Client: The target is an SH3 domain-containing protein from Streptomyces, possibly just one domain of it. Its site puts greasy and aromatic side chains beside a charged loop, so how does a nanobody cover the first without stranding the second away from water?

The target sequence: MVTAPVASALPAQCAKDDTFPVPLAKTVTSNVNLRKAPGTGSASLGILTKGTKYTAHCLAYKGGTNWYYGKVTSGANKGTWGWAAWDYFRD

The starting nanobody: QVQLQESGGGTVQPGGSLKLSCSAAPELDVSKANSGWFRQAPGQEREFVAGIAATDGSTYYADSVKGRFTISRDNAMNAVYLQMNSVKAEDTAVYYCAAAIVVTVGGRRRFKFYWGQGTQVTVSS

Structure prediction before any mutation:
Amino acid sequence: MVTAPVASALPAQCAKDDTFPVPLAKTVTSNVNLRKAPGTGSASLGILTKGTKYTAHCLAYKGGTNWYYGKVTSGANKGTWGWAAWDYFRD
Amino acid sequence: QVQLQESGGGTVQPGGSLKLSCSAAPELDVSKANSGWFRQAPGQEREFVAGIAATDGSTYYADSVKGRFTISRDNAMNAVYLQMNSVKAEDTAVYYCAAAIVVTVGGRRRFKFYWGQGTQVTVSS
């Protein structure tokens, strides 16, 4: 949720009722796939390694767990948007 | 039962000012919630306007409103505000207050999201 220059609209992936009012800064706690959609069956866009910074914008429930949608803000995948299982993050 | 209630909407001339209020029910403590404002004009996608973080009160603004709008929080009144200055026709929209808190359910942390019903702001010359 972006205070970034051209992106005032909510990401199309974010449902109104599951969108964070403030983007959440998160840090990856163990390697996790960044995916095109929520769920372990969705294609991986890359692996976020421990320590990677990520800004979560919304949440979805799939496959018994929650998934963040957001933007990678550090490391090899910086700038990429995608879904990642929320259990792999800390504040 | 209403958890967030917006007020203060109305008609304002371009260049004018308007202050929106969002009152939270007592069970929703705004001092512990990330809170924000969103808006939606007819035929448009809902867009983020401003947010204020629970932790340190850091504020966040969409580029389209930076320097013109100010979000604030009053913990004693359990309320969040949006001061709209130098309004433009493009600010015409329904404005929604939103909040998210972390709760513990069965020993696990979960987000609980709240949205108001919206208040109309119309900028007309």
């Amino acid at each position: 949720m972006v205070t970034a220059p051209v992106a005032s609209a909510l990401p199309a992936q974010c449902a109104k009722d599951d969108t964070f009012p403030v983007p959440l800064a998160k840090t990856v706690t163990s390697n996790v796939n960044l995916r095109k959609a929520p769920g372990t069956g969705s294609a991986s866009l890359g692996i976020l390694t421990k320590g990677t910074k990520y800004t979560a914008h919304c949440l979805a429930y799939k496959g018994g767990t929650n998934w963040y949608y957001g933007k990678v803000t550090s490391g090899a995948n910086k700038g990429t948007w995608g879904w990642a299982a929320w259990d792999y993050f800390r504040d | 039962q209403v958890q967030l209630q917006e007020s203060g909407g109305g008609t304002v001339q371009p260049g004018g000012s308007l202050k929106l209020s969002c009152s939270a029910a007592p069970e929703l403590d705004v001092s512990k919630a990330n809170s924000g404002w969103f808006r939606q004009a007819p035929g448009q996608e809902r867009e983020f306007v401003a947010g204020i973080a629970a932790t340190d009160g850091s504020t966040y603004y969409a580029d389209s409103v930076k320097g013109r709008f100010t979000i604030s929080r009053d913990n004693a009144m359990n309320a969040v505000y949006l001061q709209m200055n130098s309004v433009k026709a493009e600010d015409t929209a329904v404005y929604y207050c939103a909040a998210a808190i972390v709760v513990t359910v069965g020993g696990r942390r979960r987000f609980k999201f709240y949205w108001g019903q919206g208040t109309q702001v119309t900028v007309s010359s």

Consultant: That depends on shape as well as chemistry. Every structure and outcome here is computed, with changes in binding reflecting how a prediction rates each variant's interface. Substitutions are always in the binder, numbered sequentially rather than by an antibody scheme.

Client: Take A100S, in CDR3, where the alanine rests on target P21.

Consultant: It outperforms the starting design in silico and becomes the current lead. Serine keeps that contact, while binder R46 no longer sits near the like-charged target K16. Less repulsion may help, but the contacts don't show what the hydroxyl contributes.

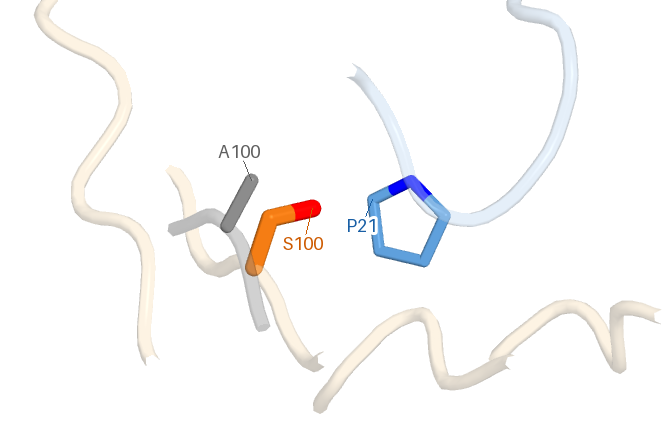
Binder A100S beside target P21, with the old side chain gray, the new one orange and target residues blue. Only one of the repeated predictions is pictured each time, with dashes for its possible hydrogen bonds; the text follows the consensus of the predictions, so the two can differ.

Client: What about N34D? This CDR1 asparagine lies against target V22.

Consultant: The candidate ties with the current lead, which stays. Aspartate touches V22 too, suggesting that the similar shape matters more than the added charge.

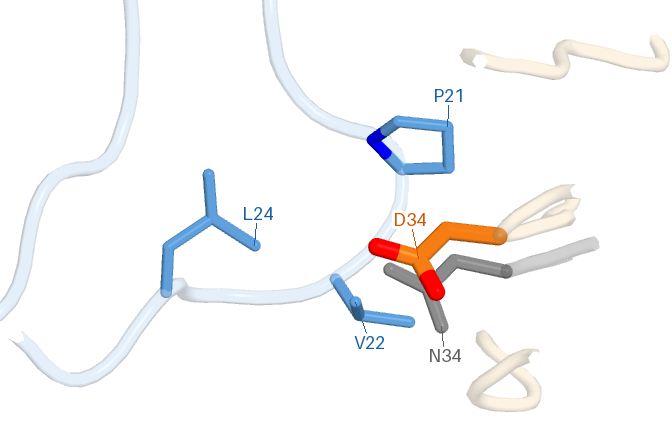
N34D with target P21, V22 and L24.

Client: And N34V, at that same contact with target V22?

Consultant: It underperforms badly in silico, with no reliable binding arrangement predicted. Pairing two valines sounds natural, but the position may need the polar, less crowded shape that asparagine and aspartate share.

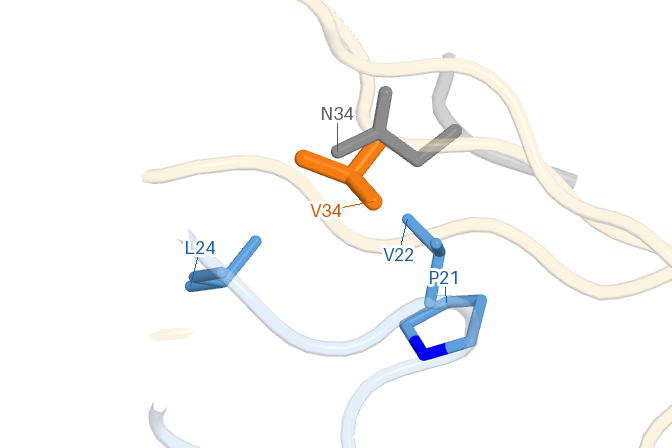
N34V with target P21, V22 and L24.

Client: S100I replaces the serine on target P21. How does it fare?

Consultant: In silico it underperforms the current lead. Isoleucine reaches target F20 as well as P21, binder F48 meets P21, and binder R46 forms a salt bridge with target D17. Added contacts don't guarantee a better fit, and the branched side chain may crowd this spot.

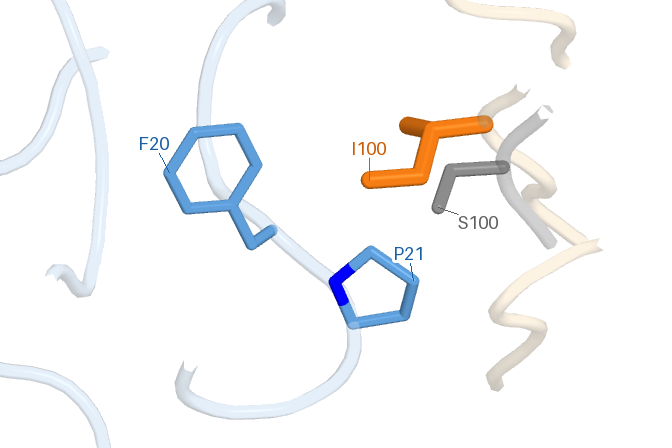
S100I with target F20 and P21.

Client: Consider A53L+S100R+F111L. A53, in CDR2, grazes target V22, and S100 rests on target P21. F111, in CDR3, nestles among target F20, L24, L59, Y68 and W86.

Consultant: This combination underperforms in silico and docks differently. L53 has no lasting contact. R100 touches target L24 and pairs with target D91, but approaches the positive target K26. L111 keeps only F20 and W86. Poorer coverage of that hydrophobic patch is a plausible cause, though no substitution can be singled out.

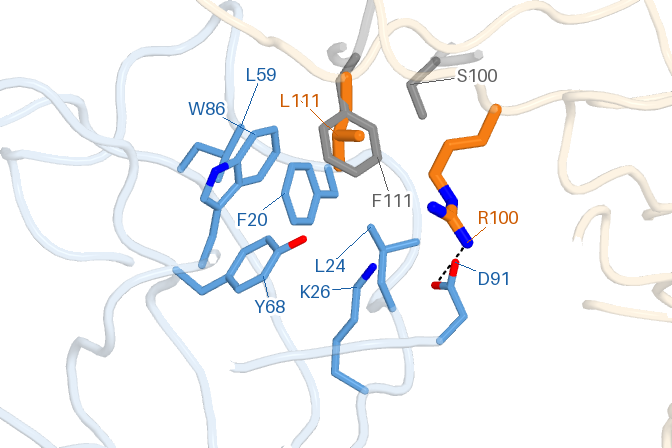
F111L and S100R with target F20, L24, K26, L59, Y68, W86 and D91.

Client: How about N34D+I101R+F111W? N34 touches target V22, I101 in CDR3 has no regular partner, and F111 covers that patch.

Consultant: The candidate outperforms in silico, so all these substitutions pass into the current lead. D34 stays on V22, and R101 still has no partner. W111 keeps the phenylalanine's contacts and adds a hydrogen bond to target Y68. Tryptophan offers a broad ring with an NH donor, making it the likeliest contributor, especially as N34D alone is neutral. Its effect isn't separated from I101R, however.

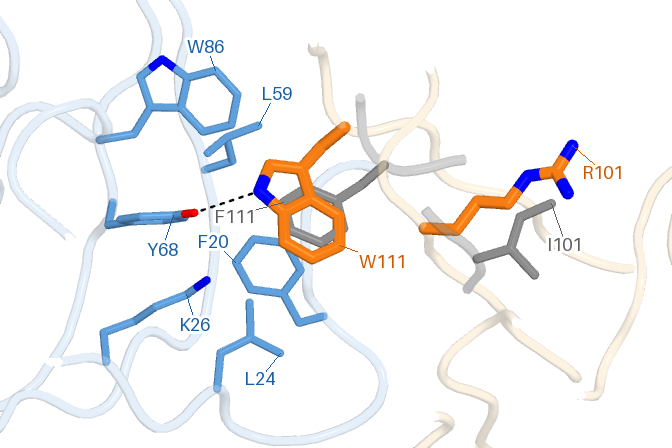
F111W and I101R with target F20, L24, K26, L59, Y68 and W86.

Client: What happens with S100F, again over target P21?

Consultant: It underperforms by a wide margin in silico, and the complex becomes uncertain. Aromatic rings often stack well on proline, but with serine and alanine both ahead of isoleucine's likely crowding, space here seems tight.

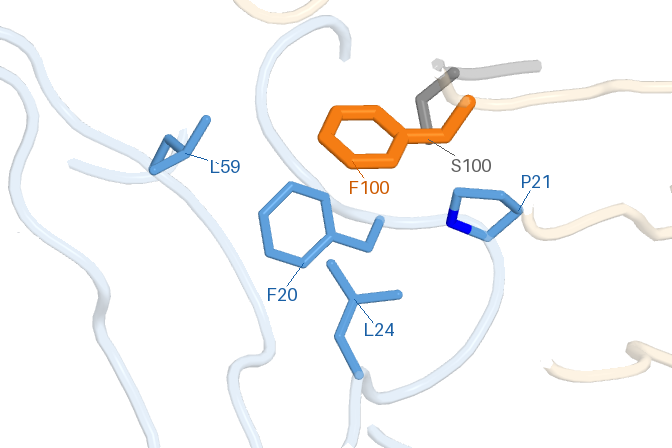
S100F with target F20, P21, L24 and L59.

Client: Take T55K+R110Q+K112R. T55 in CDR2 and K112 in CDR3 make no consistent contact, while R110 brushes target W86.

Consultant: The prediction hardly moves, so the current lead stands. Q110 still brushes W86, and K55 and R112 find no partners. These positions probably lie too far out for such polar swaps to matter.

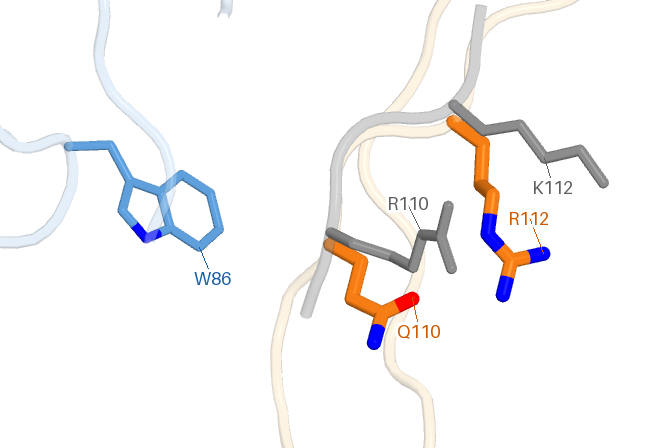
R110Q and K112R with target W86.

Client: And S35R? That CDR1 serine only skims target P21 and V22.

Consultant: Here the candidate underperforms in silico. Arginine skims the same residues, so the contacts offer no explanation. A long, charged side chain may be awkward to house near this nonpolar stretch.

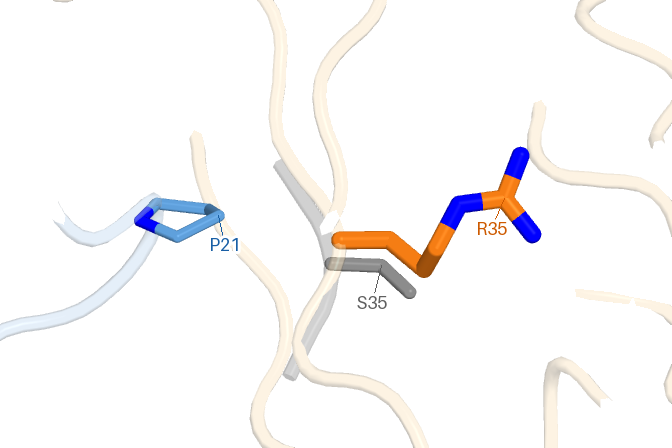
S35R with target P21.

Client: What of A99S, where the CDR3 alanine lightly touches target P21?

Consultant: It comes out level, and the current lead keeps alanine. Serine touches P21 just as lightly, so the small hydroxyl appears tolerated without adding anything.

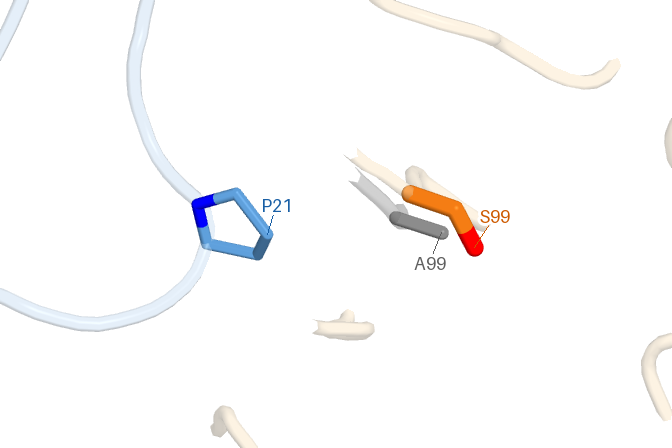
A99S with target P21.

Client: Consider S58D+T59M+W111I. S58 and T59, in CDR2, have no steady partners. W111 covers the hydrophobic patch and hydrogen-bonds to target Y68.

Consultant: Together they underperform in silico. D58 finds no partner, and M59 grazes target V2, T3 and A4. I111 keeps target F20, L59 and W86 but loses L24 and Y68. Binder W115 also moves its hydrogen bond from the backbone of target D17 to that of K16. Losing the ring probably hurts, although the other substitutions may share the blame.

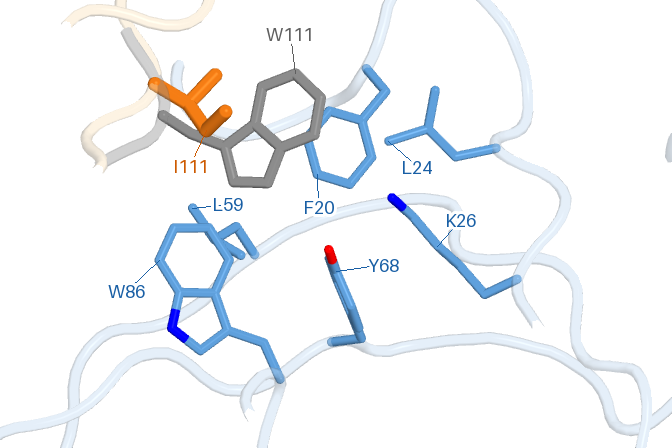
W111I with target F20, L24, K26, L59, Y68 and W86.

Client: How does S35R+G36M+A99G do? All the original residues lightly touch target P21, and S35 also skims target V22.

Consultant: It underperforms severely in silico, leaving no trustworthy complex to inspect. S35R alone costs less, which suggests further harm from bulk at position 36, flexibility at position 99, or both.

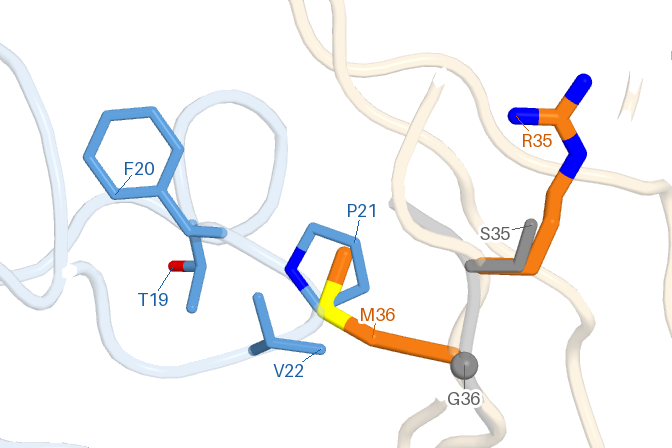
G36M and S35R laid onto the current lead's pose, with target T19, F20, P21 and V22.

Client: What about F113L? This CDR3 phenylalanine lies across target D18, T19, F20 and L59.

Consultant: The candidate heavily underperforms in silico, with no dependable docking. Leucine is still hydrophobic, so the position probably needs the reach and flat face of phenylalanine to span the target's loop and its strand residue L59.

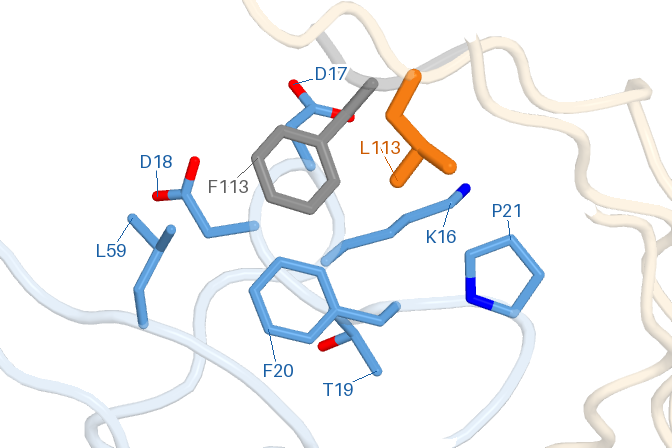
F113L with target K16, D17, D18, T19, F20, P21 and L59.

Client: And G36F, where the CDR1 glycine just meets target P21?

Consultant: In silico it underperforms drastically, and no convincing complex emerges. Having no side chain may let glycine admit the proline or preserve the nanobody's own packing, and a ring could disrupt either.

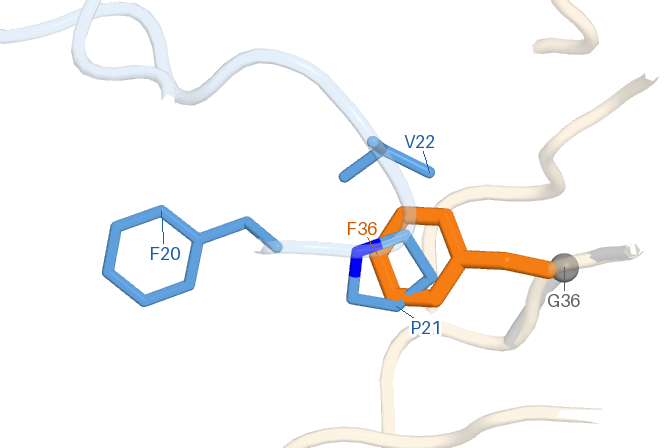
G36F laid onto the current lead's pose, with target F20, P21 and V22.

Client: Take A53P+Y60F+R109A. A53 grazes target V22, Y60 in CDR2 lies on target V6, V22 and P23, and R109 in CDR3 leans on target W86.

Consultant: This set underperforms the current lead in silico. P53 sits more firmly on V22, but F60 keeps only V22 and A109 scarcely reaches W86. Binder W111 stops packing against target Y68, while binder W115 gains contact with target K16. The losses at the edges may outweigh the gains, but no one substitution is isolated.

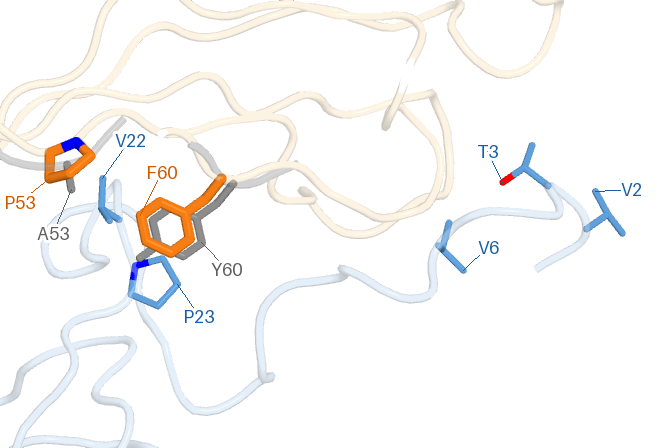
Y60F and A53P with target V2, T3, V6, V22 and P23.

Client: How about S35Y+S58L+F113H? S35 skims target P21 and V22, S58 has no partner, and F113 spans target D18, T19, F20 and L59.

Consultant: It underperforms in silico, and the binder shifts. Y35 and L58 gain nothing. H113 hydrogen-bonds to the backbone of target D17 and T19 but leaves F20 and L59, and binder W111 loses target L59 and Y68. Binder E45 meets target A12, and binder R46 bonds to the backbone of target L10 and C14. The new polar contacts seem a poor trade for hydrophobic packing, though the causes are entangled.

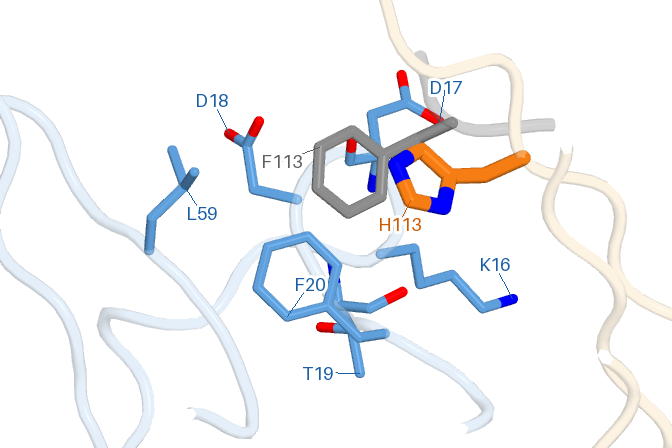
F113H with target K16, D17, D18, T19, F20 and L59.

Client: What does G51D do? That CDR2 glycine brushes target P21 and V22.

Consultant: It underperforms sharply in silico, with no credible bound position. Aspartate probably forces both bulk and an unpaired charge against a nonpolar surface.

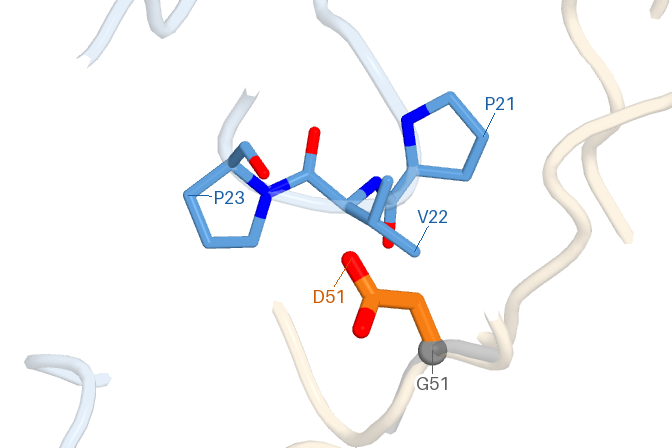
G51D laid onto the current lead's pose, with target P21, V22 and P23.

Client: And A53L by itself, where alanine grazes target V22?

Consultant: This candidate underperforms greatly in silico. Leucine does press on V22, but binder D34 loses that residue, binder Y60 loses target P23, and binder W111 loses its hydrogen bond to target Y68. Binder F48, R46 and W115 pick up other contacts, apparently without compensating. The larger side chain may wedge the surfaces out of register.

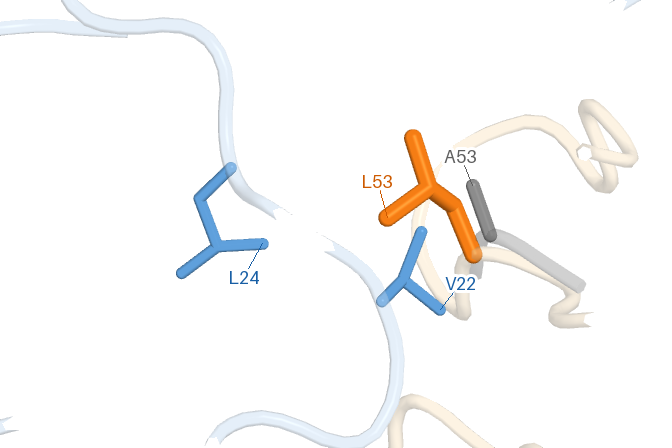
A53L with target V22 and L24.

Client: What about V102L? This CDR3 valine has no regular contact with the target.

Consultant: It outperforms in silico and takes over as the current lead. Leucine reaches target W86, probably because its extra length brings a nonpolar surface to the ring. Binder W115 gains packing on target K16, while binder W111 loses packing on target Y68 but keeps the hydrogen bond.

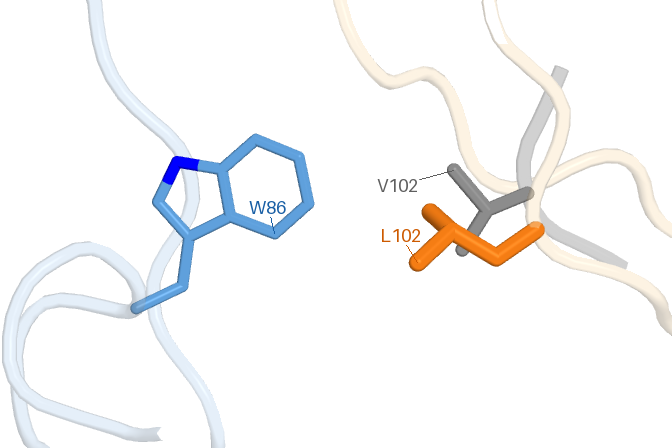
V102L with target W86.

Client: Which design is best overall?

Consultant: The one carrying N34D+A100S+I101R+V102L+F111W. It far outperforms the starting design in silico, and its interface is predicted with confidence.

Its sequence: QVQLQESGGGTVQPGGSLKLSCSAAPELDVSKADSGWFRQAPGQEREFVAGIAATDGSTYYADSVKGRFTISRDNAMNAVYLQMNSVKAEDTAVYYCAASRLVTVGGRRRWKFYWGQGTQVTVSS

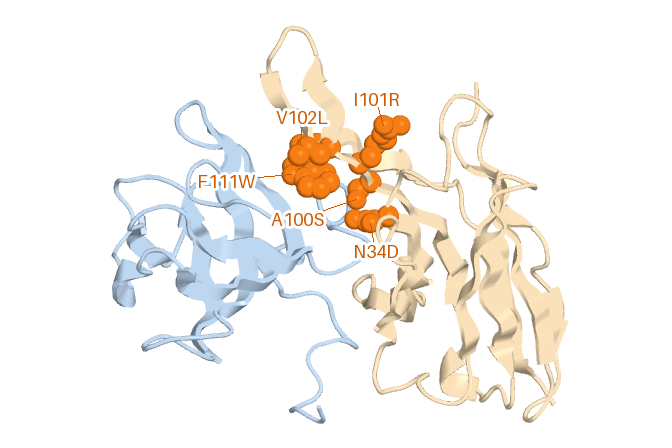
The whole final complex, with the target pale blue, the binder pale orange and side chains that differ from the start as orange spheres.

Client: So what does this target want from a binder?

Consultant: The predictions favor aromatic CDR3 side chains on the hydrophobic patch. Binder W111 covers target F20, L24, L59 and W86 and hydrogen-bonds to Y68, while binder F113 joins that patch to target D18 and T19. Binder L102 and R109 add cover on W86.

Around target P21 and V22, they favor compact binder residues: serine at 100, alanine or serine at 99, serine at 35, glycine at 36 and 51, alanine at 53, and asparagine or aspartate at 34. Binder Y60 borders this stretch at target V22 and P23. The framework also takes part, with binder F38, R46 and F48 on target L10 and binder W115 on target K16 and D17, although no candidate substitutes those positions.

The predictions argue against replacing the rings at 111 and 113 with aliphatic side chains, and against adding bulk or charge at the small positions facing target P21 and V22, even where that promises another contact.